# Tuning a nanobody against ribosomal protein L18

The target was 50S ribosomal protein L18 from Auxenochlorella protothecoides.

Target sequence: MAGLQKVRPYQLQLFFSNKYAYAQIWKVSGDKHTVAAAASTIEKGLQEGLESTSDKGACARVAQTLAERAQAAGIDTVSWQRKPRQRFHGKVAALVTGLKEAGIKMM

Starting nanobody, numbered sequentially along the chain: QVQLQESGGGLVQPGGSLRLSCAASGRTSSNDAMSWFRQAPGKEREFVAVAFWAGFASFYADSVQGRFTVSRDDAKNTVYLQMNSLKPEDTAVYYCAIEVERSRSSSSRYWGQGTQVTVSA

Computed backbone of the complex, before any changes:
Amino acid sequence: MAGLQKVRPYQLQLFFSNKYAYAQIWKVSGDKHTVAAAASTIEKGLQEGLESTSDKGACARVAQTLAERAQAAGIDTVSWQRKPRQRFHGKVAALVTGLKEAGIKMM
Amino acid sequence: QVQLQESGGGLVQPGGSLRLSCAASGRTSSNDAMSWFRQAPGKEREFVAVAFWAGFASFYADSVQGRFTVSRDDAKNTVYLQMNSLKPEDTAVYYCAIEVERSRSSSSRYWGQGTQVTVSA
């Protein structure tokens, strides 16, 4: 059973504009993908109480909501492929850490 | 400056379909997200859908998921909103928006003038 989980079809994809944070979990099959869960501070429901829609706090909010939606879809493990020499820093760290703290296994 | 022009609104019966278009002109960047919002009378403007450049999937409000499809034609700097299975609660002025980065610490959102969509029997 552990060998089936080594095929990790769920991948975290992140994008940060100056105004908003976006995060998506893709279900990947070969060269194709579909969006299995997503969250962004462009959503009015995620903006309440935020000082900014694009800072580390906003990323933590996105992570909390994304984790809830992923878990509702039966997703408990996602991969995030760090590019060579990419720093685990700032907004990326806030979002990834937030997912881990909410119970998503990051691999 | 960025200028946005929407088109394609109108009156439609419940269950019908409409396709909105929004053409952008002026200064744009490769990272601009093009989106649709709507505003019903007496309500705040609400997010509907956003289309990204290639390599990032479109994102939808829960209320339109499965019924609306957003797409963009980067060669024409145009975003489309295909609206299917329309309901009376979809009645609103639909606005195209583009988020443009003005500096590393700020951005501006530009709006079109809006196009009316009315769904009624």

Every structure and binding outcome here was computed, and none comes from an experiment.

## CDR2 and CDR3

The first mutant changed the nanobody's glycine 55 to tyrosine and arginine 104 to tyrosine. According to the structural model, this left binding about the same. In CDR2, Gly55 had only grazed the target's Trp26, and Tyr55 did no more than graze Trp26 and His33. In CDR3, position 104 lost a faint touch on the target's Asn18. The nanobody shifted, trading some contacts for others, but neither new ring found a surface to settle on. The starting design remained the running best.

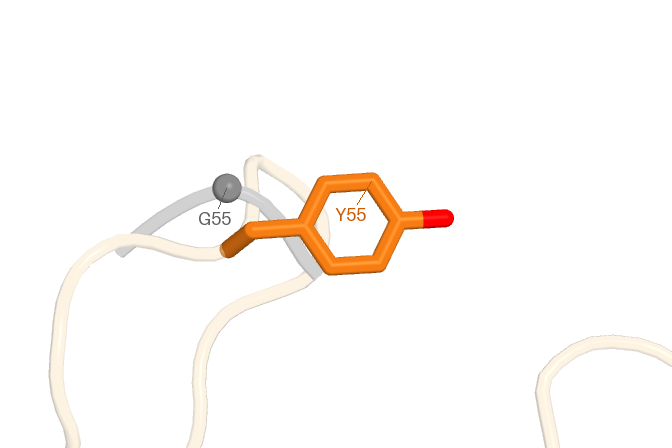
Glycine 55 to tyrosine, with no target residue near enough to draw; close-ups show old side chains in gray, new ones in orange and target residues in blue. The close-ups each come from a single predicted structure, whose polar contacts are dashed; a bond that most other predictions lack is treated as absent in the text.

Tryptophan 53 to glycine, in CDR2, was checked in silico and looked like an upgrade. Trp53 had rested against the target's Phe15, whereas Gly53 made no lasting contact. The contacts do not explain the gain, though the bulky ring may have carried a cost, or glycine may have let the loop bend more comfortably. This mutant became the running best.

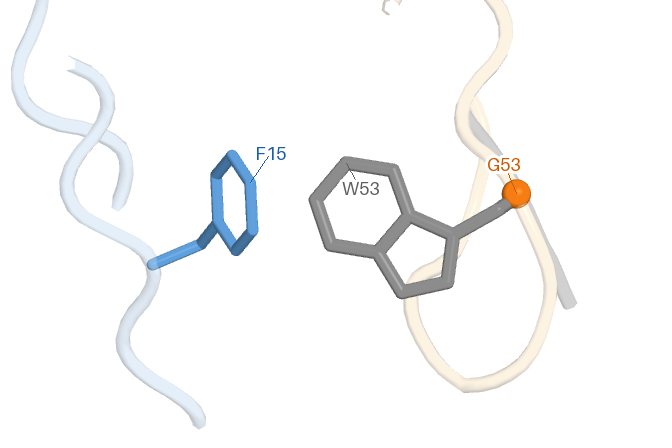
Tryptophan 53 to glycine, with the target's Phe15.

The next mutant combined phenylalanine 52 to methionine in CDR2 with glutamate 101 to asparagine in CDR3. Its predicted affinity was far lower than that of the running best. Met52 still lay against the target's Phe15 and Tyr22, but the nanobody's nearby Phe56 lost contact with the target's Gln13, Leu14 and Tyr22. Glu101 had packed against the target's Asn18 and hydrogen-bonded to its backbone, while Asn101 offered only a hydrogen bond to that residue. Either replacement could have been responsible, and both were dropped.

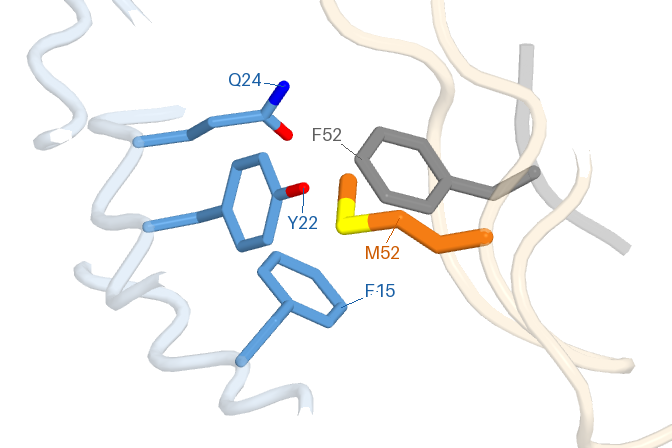
Phenylalanine 52 to methionine, with the target's Phe15, Tyr22 and Gln24.

For serine 105 to tyrosine with arginine 109 to glutamate, both in CDR3, the computed call was that binding went up. Position 105 merely brushed the target's Asn18 before and after. Arg109 had hydrogen-bonded to the target's Tyr20, but its positive charge sat close to that of the target's Lys19. Glu109 gave up Tyr20 and formed a salt bridge with Lys19. The nanobody's Glu99 also took over from Glu101 in bonding to the Asn18 backbone. Turning repulsion into attraction is a plausible explanation, although neither replacement was tested alone. Both were carried forward.

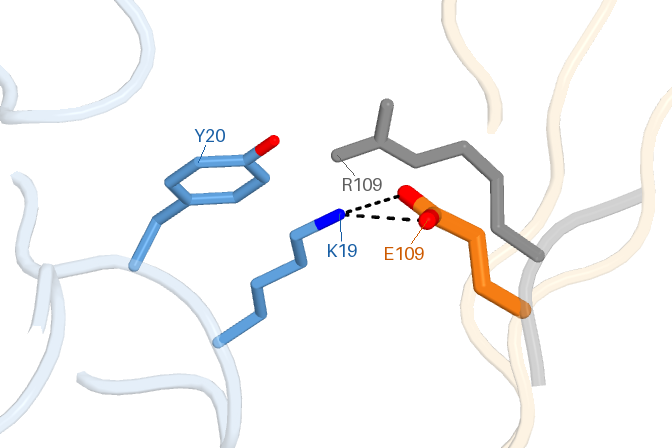
Arginine 109 to glutamate, with the target's Lys19 and Tyr20.

## CDR2 and the target's strands

Phenylalanine 52 to threonine was flagged as probably binding far more loosely than the running best in the model. Phe52 had spanned the target's Phe15 and Tyr22, but the short, polar Thr52 reached only Tyr22. New contacts from the nanobody's Val50, Ser58 and Phe59 did not compensate. This lone replacement suggested that the target's two rings favor a large nonpolar partner, and Phe52 stayed.

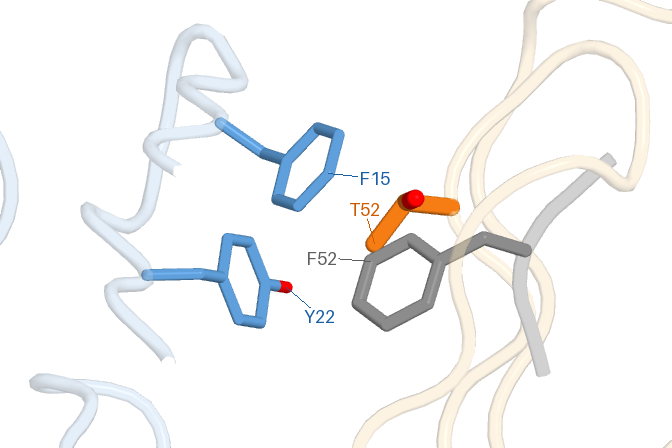
Phenylalanine 52 to threonine, with the target's Phe15 and Tyr22.

Glycine 55 to valine came with phenylalanine 56 to histidine, and according to the structural model the pair greatly decreased binding. Phe56 had nestled among the target's Gln13, Leu14, Phe15, Tyr22 and Gln24. The smaller, more polar His56 held on to none of them, and the nanobody's Ala57 lost its backbone hydrogen bond to Gln24. Val55 did reach Phe15, but that was apparently a poor substitute. The mutant was set aside.

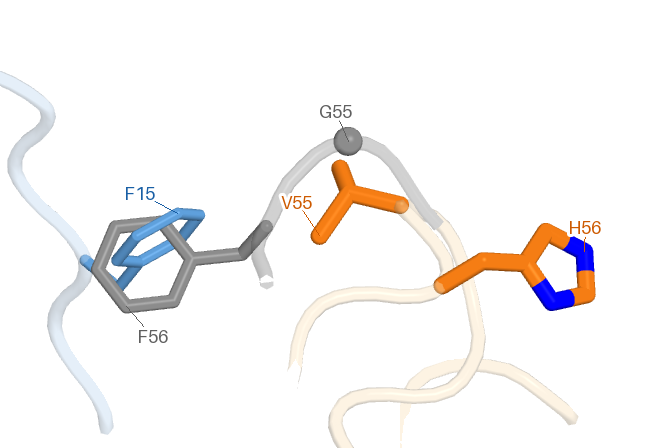
Glycine 55 to valine and phenylalanine 56 to histidine, with the old nanobody laid onto the new pose and the target's Phe15 drawn.

Phenylalanine 56 to histidine was then checked in silico with serine 106 to phenylalanine, and the pair looked like a downgrade. His56 again had no stable contact, and the bond from Ala57 to the target's Gln24 again disappeared. In CDR3, Phe106 simply preserved the serine's backbone hydrogen bond to the target's Asn18. Histidine was thus the likelier cause, and neither replacement was kept.

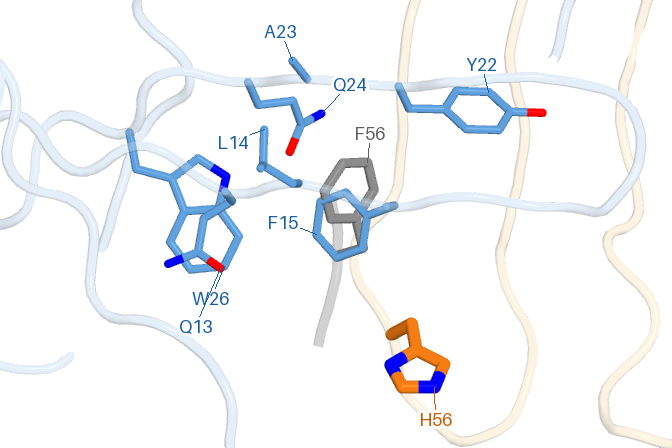
Phenylalanine 56 to histidine, with the target's Gln13, Leu14, Phe15, Tyr22, Ala23, Gln24 and Trp26.

With phenylalanine 52 to leucine and arginine 104 to proline, modelled affinity seemed lower than that of the running best. Leu52 retained the contacts with the target's Phe15 and Tyr22, and Pro104 exchanged a glancing touch on the target's Asn18 for packing against its Arg87. However, the nanobody's Phe56 came away from Tyr22 and Gln24, much as it had lost contacts in the methionine mutant. The running best was unchanged.

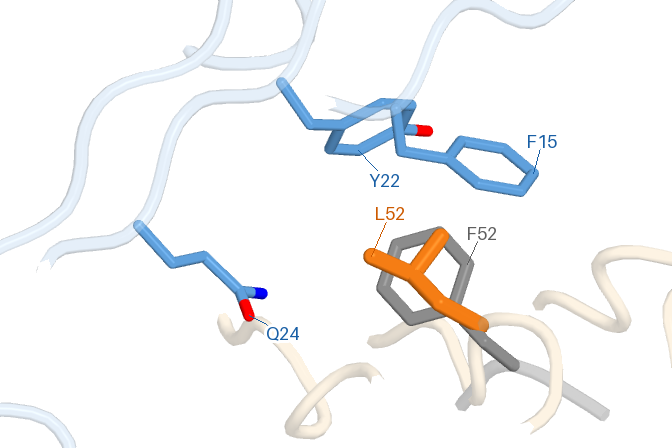
Phenylalanine 52 to leucine, with the target's Phe15, Tyr22 and Gln24.

For phenylalanine 52 to leucine with serine 103 to glycine, the predicted call was that binding went down. Gly103 lacked the serine's backbone hydrogen bond to the target's Asn18. Leu52 again touched the target's Phe15 and Tyr22, and Phe56 again lost Tyr22 and Gln24. The same loss with two different partner replacements suggested that the flat ring of Phe52 helps seat Phe56, a job that hydrophobicity alone could not do. This mutant was dropped too.

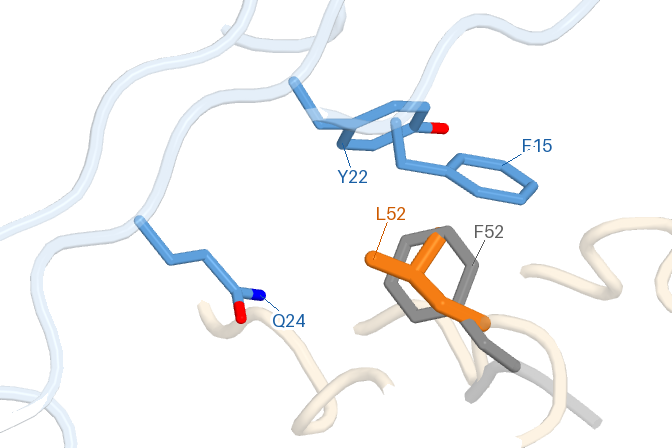
Phenylalanine 52 to leucine in the mutant carrying Gly103, with the target's Phe15, Tyr22 and Gln24.

## CDR3 beside the target's Asn18

Arginine 104 to serine with tyrosine 105 to aspartate was flagged as probably indistinguishable from the running best in predicted binding. Both old residues had only skimmed the target's Asn18, and neither new one made lasting contact. The nanobody's Ser106 also lost its backbone bond to Asn18. Tolerance of such different sizes and charges suggested that these positions contributed little, which pointed toward Glu109 as the source of the earlier gain. The running best stayed.

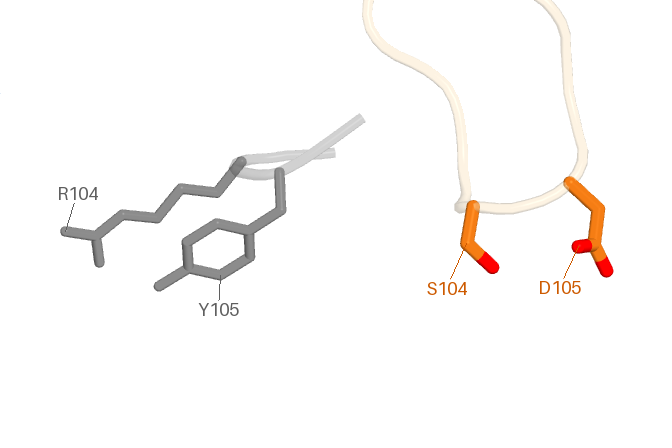
Arginine 104 to serine and tyrosine 105 to aspartate, with the old nanobody laid onto the new pose and no target residue near enough to draw.

Serine 107 to tyrosine and serine 108 to isoleucine, according to the structural model, increased binding. Ser107 had lain against the target's Asn18 alone, whereas Tyr107 covered Lys19 as well. An aromatic face suits the long hydrocarbon stem of a lysine and can interact favorably with its charge. Position 108 had no stable contact before or after, and the backbone bond from Ser106 to Asn18 was lost. Tyr107 was the more obvious contributor, though an indirect effect of Ile108 remained possible. Both joined the running best.

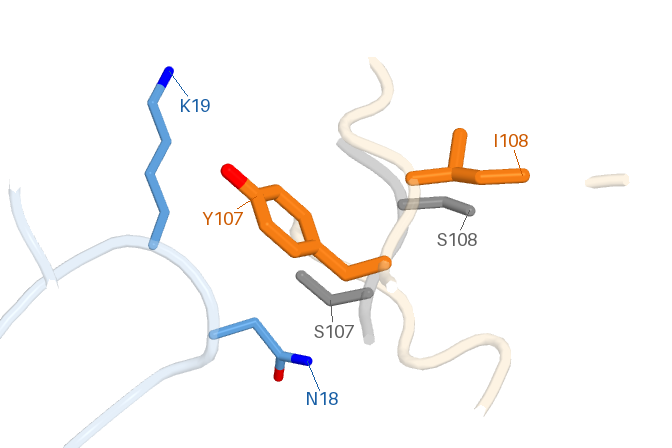
Serine 107 to tyrosine and serine 108 to isoleucine, with the target's Asn18 and Lys19.

## Where the CDRs meet the target's strands and loop

Serine 58 to glutamate, in CDR2, was checked in silico and looked like a wash. Either side chain only brushed the target's Gln24, so the added charge apparently had nothing to attract or repel. Ser58 was retained.

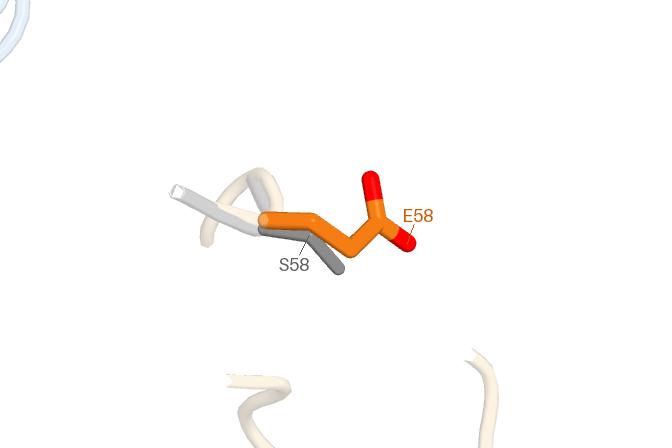
Serine 58 to glutamate, with no target residue near enough to draw.

Phenylalanine 56 to isoleucine with tyrosine 107 to glutamate gave a predicted affinity far below that of the running best. Of the target residues around Phe56, the branched Ile56 reached only Phe15. Glu107 packed against the target's Asn18 and made a backbone hydrogen bond to it, but lost Lys19 despite carrying the opposite charge. The nanobody's Glu99 also left Asn18 and Lys19 for the target's Tyr20 and Tyr22. With both patches disturbed, the blame could not be divided, and the mutant was discarded.

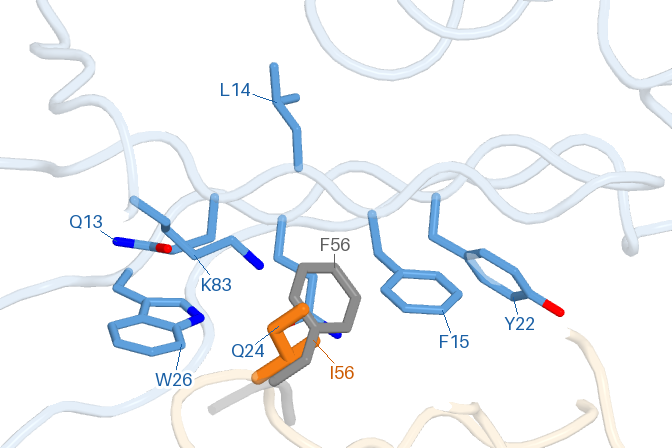
Phenylalanine 56 to isoleucine, with the target's Gln13, Leu14, Phe15, Tyr22, Gln24, Trp26 and Lys83.

For phenylalanine 56 to tyrosine alone, the computed call was that binding fell sharply. Tyrosine adds only a hydroxyl, yet Tyr56 kept none of the phenylalanine's contacts, and the nanobody's Ser58 replaced Ala57 in bonding to the target's Gln24. The site may lack room or a hydrogen-bond partner for that hydroxyl. Phe56 stayed.

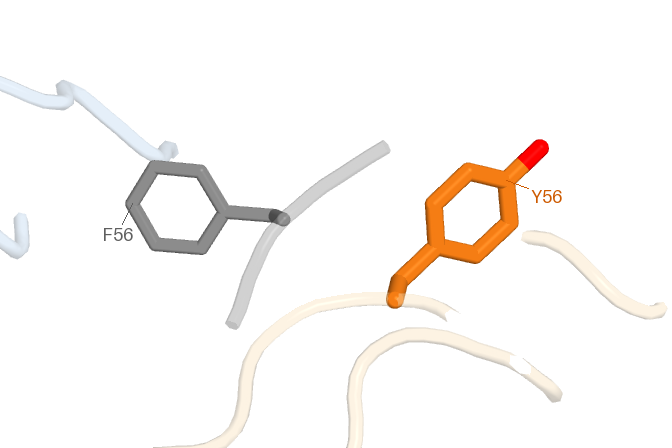
Phenylalanine 56 to tyrosine, with the old nanobody laid onto the new pose and no target residue near enough to draw.

Phenylalanine 56 to threonine was flagged by the prediction as probably far looser than the running best. Thr56 made no lasting contact, the nanobody shifted, and Ala57 again lost its bond to the target's Gln24. Threonine was presumably too small and polar to fill the space that the ring had occupied, and it was not kept.

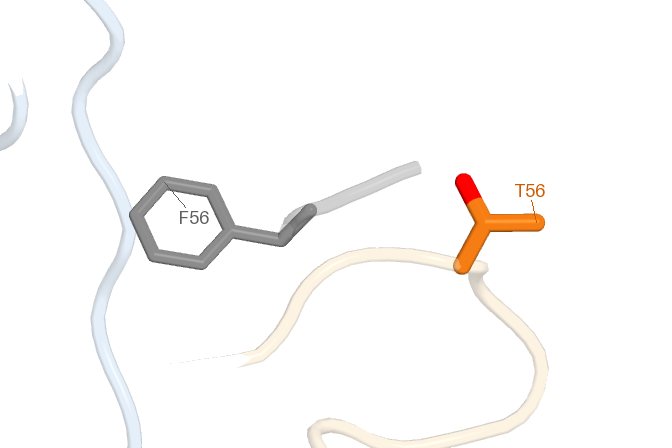
Phenylalanine 56 to threonine, with the old nanobody laid onto the new pose and no target residue near enough to draw.

According to the structural model, glutamate 101 to threonine greatly decreased binding. Both side chains only grazed the target's Asn18, so direct contacts did not explain this. The change showed at the nanobody's Glu99, which lost its hydrogen bonds to the backbone of the target's Asn18 and Lys19, along with its packing against Lys19. Glu101 may help hold CDR3 in shape, which would also fit the poor prediction for the mutant carrying Asn101. The glutamate was retained.

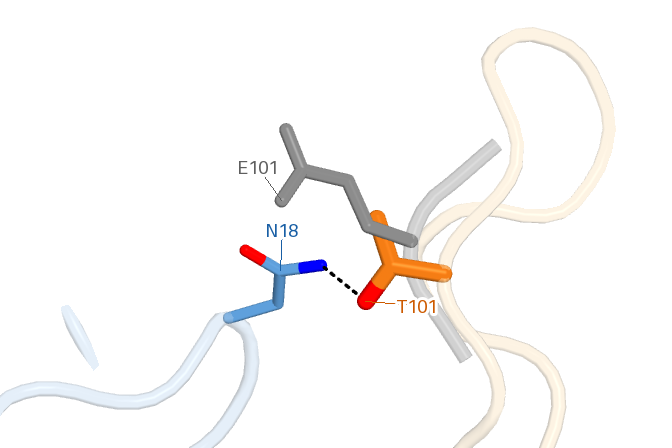
Glutamate 101 to threonine, with the target's Asn18.

Asparagine 31 to valine, in CDR1, was checked in silico with phenylalanine 56 to tyrosine, and the pair looked like a large downgrade. Val31 lost the asparagine's faint touch on the target's Phe15. Tyr56 lay against the target's Phe15 and Lys83 but missed the rest of the phenylalanine's site, and the Ala57 bond to Gln24 was gone. Tyrosine alone had already produced a large predicted loss, so it was sufficient to explain this one. Neither replacement was kept.

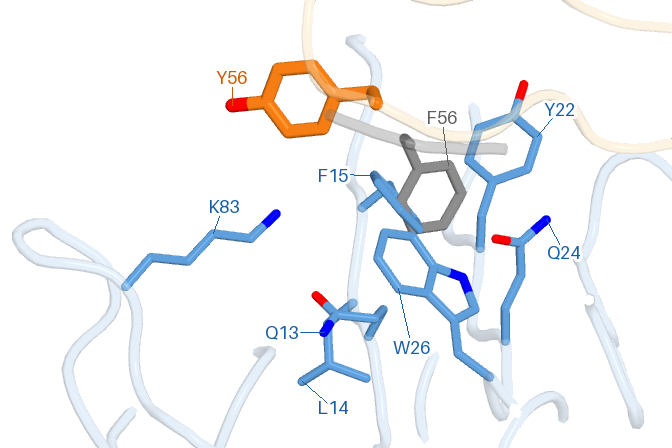
Phenylalanine 56 to tyrosine in the mutant carrying Val31, with the target's Gln13, Leu14, Phe15, Tyr22, Gln24, Trp26 and Lys83.

## The whole interface

The best design overall carried tryptophan 53 to glycine, serine 105 to tyrosine, serine 107 to tyrosine, serine 108 to isoleucine and arginine 109 to glutamate. It was predicted to bind far better than the starting nanobody, and its interface was modelled with confidence.

Final nanobody: QVQLQESGGGLVQPGGSLRLSCAASGRTSSNDAMSWFRQAPGKEREFVAVAFGAGFASFYADSVQGRFTVSRDDAKNTVYLQMNSLKPEDTAVYYCAIEVERSRYSYIEYWGQGTQVTVSA

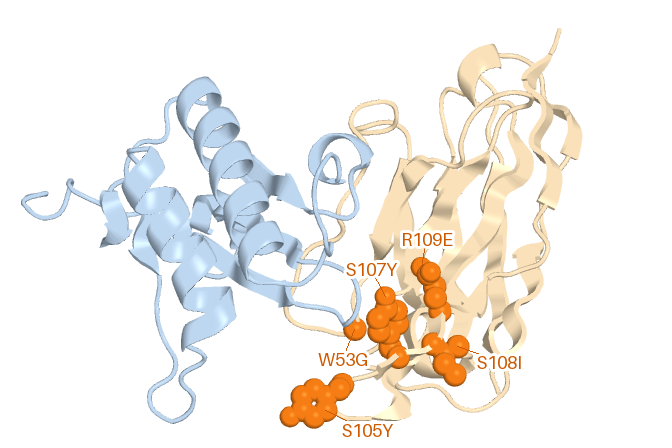
The final complex, with the target in pale blue, the nanobody in pale orange and side chains that differ from the start as orange spheres.

On the target's strands, the predictions favored phenylalanine at nanobody positions 52 and 56, both against the target's Phe15 and Tyr22, with Ala57's backbone bonded to its Gln24. Every mutant that replaced either ring fared worse, even with leucine at 52 or tyrosine at 56. At position 53, glycine was preferred to tryptophan.

At the target's loop from Ser17 to Lys19, the predictions favored an acidic and aromatic CDR3: Glu99 for hydrogen bonds, Glu109 for the salt bridge, Tyr107 for packing and Glu101 for apparent indirect support. Positions 58, 104 and 105 seemed tolerant.

The rest of the modelled interface was never varied. The nanobody's Phe37, Phe47 and Phe59 lay against the target's Ile42, with Phe59 also covering Ala38 to Ser40 and Glu43, and the nanobody's Glu44 paired with the target's Lys44.

The predictions thus favored keeping the phenylalanines and meeting the target's Lys19 with negative charge and an aromatic face. They argued against a positive charge at nanobody position 109, and against trimming Glu101 merely because it made little direct contact.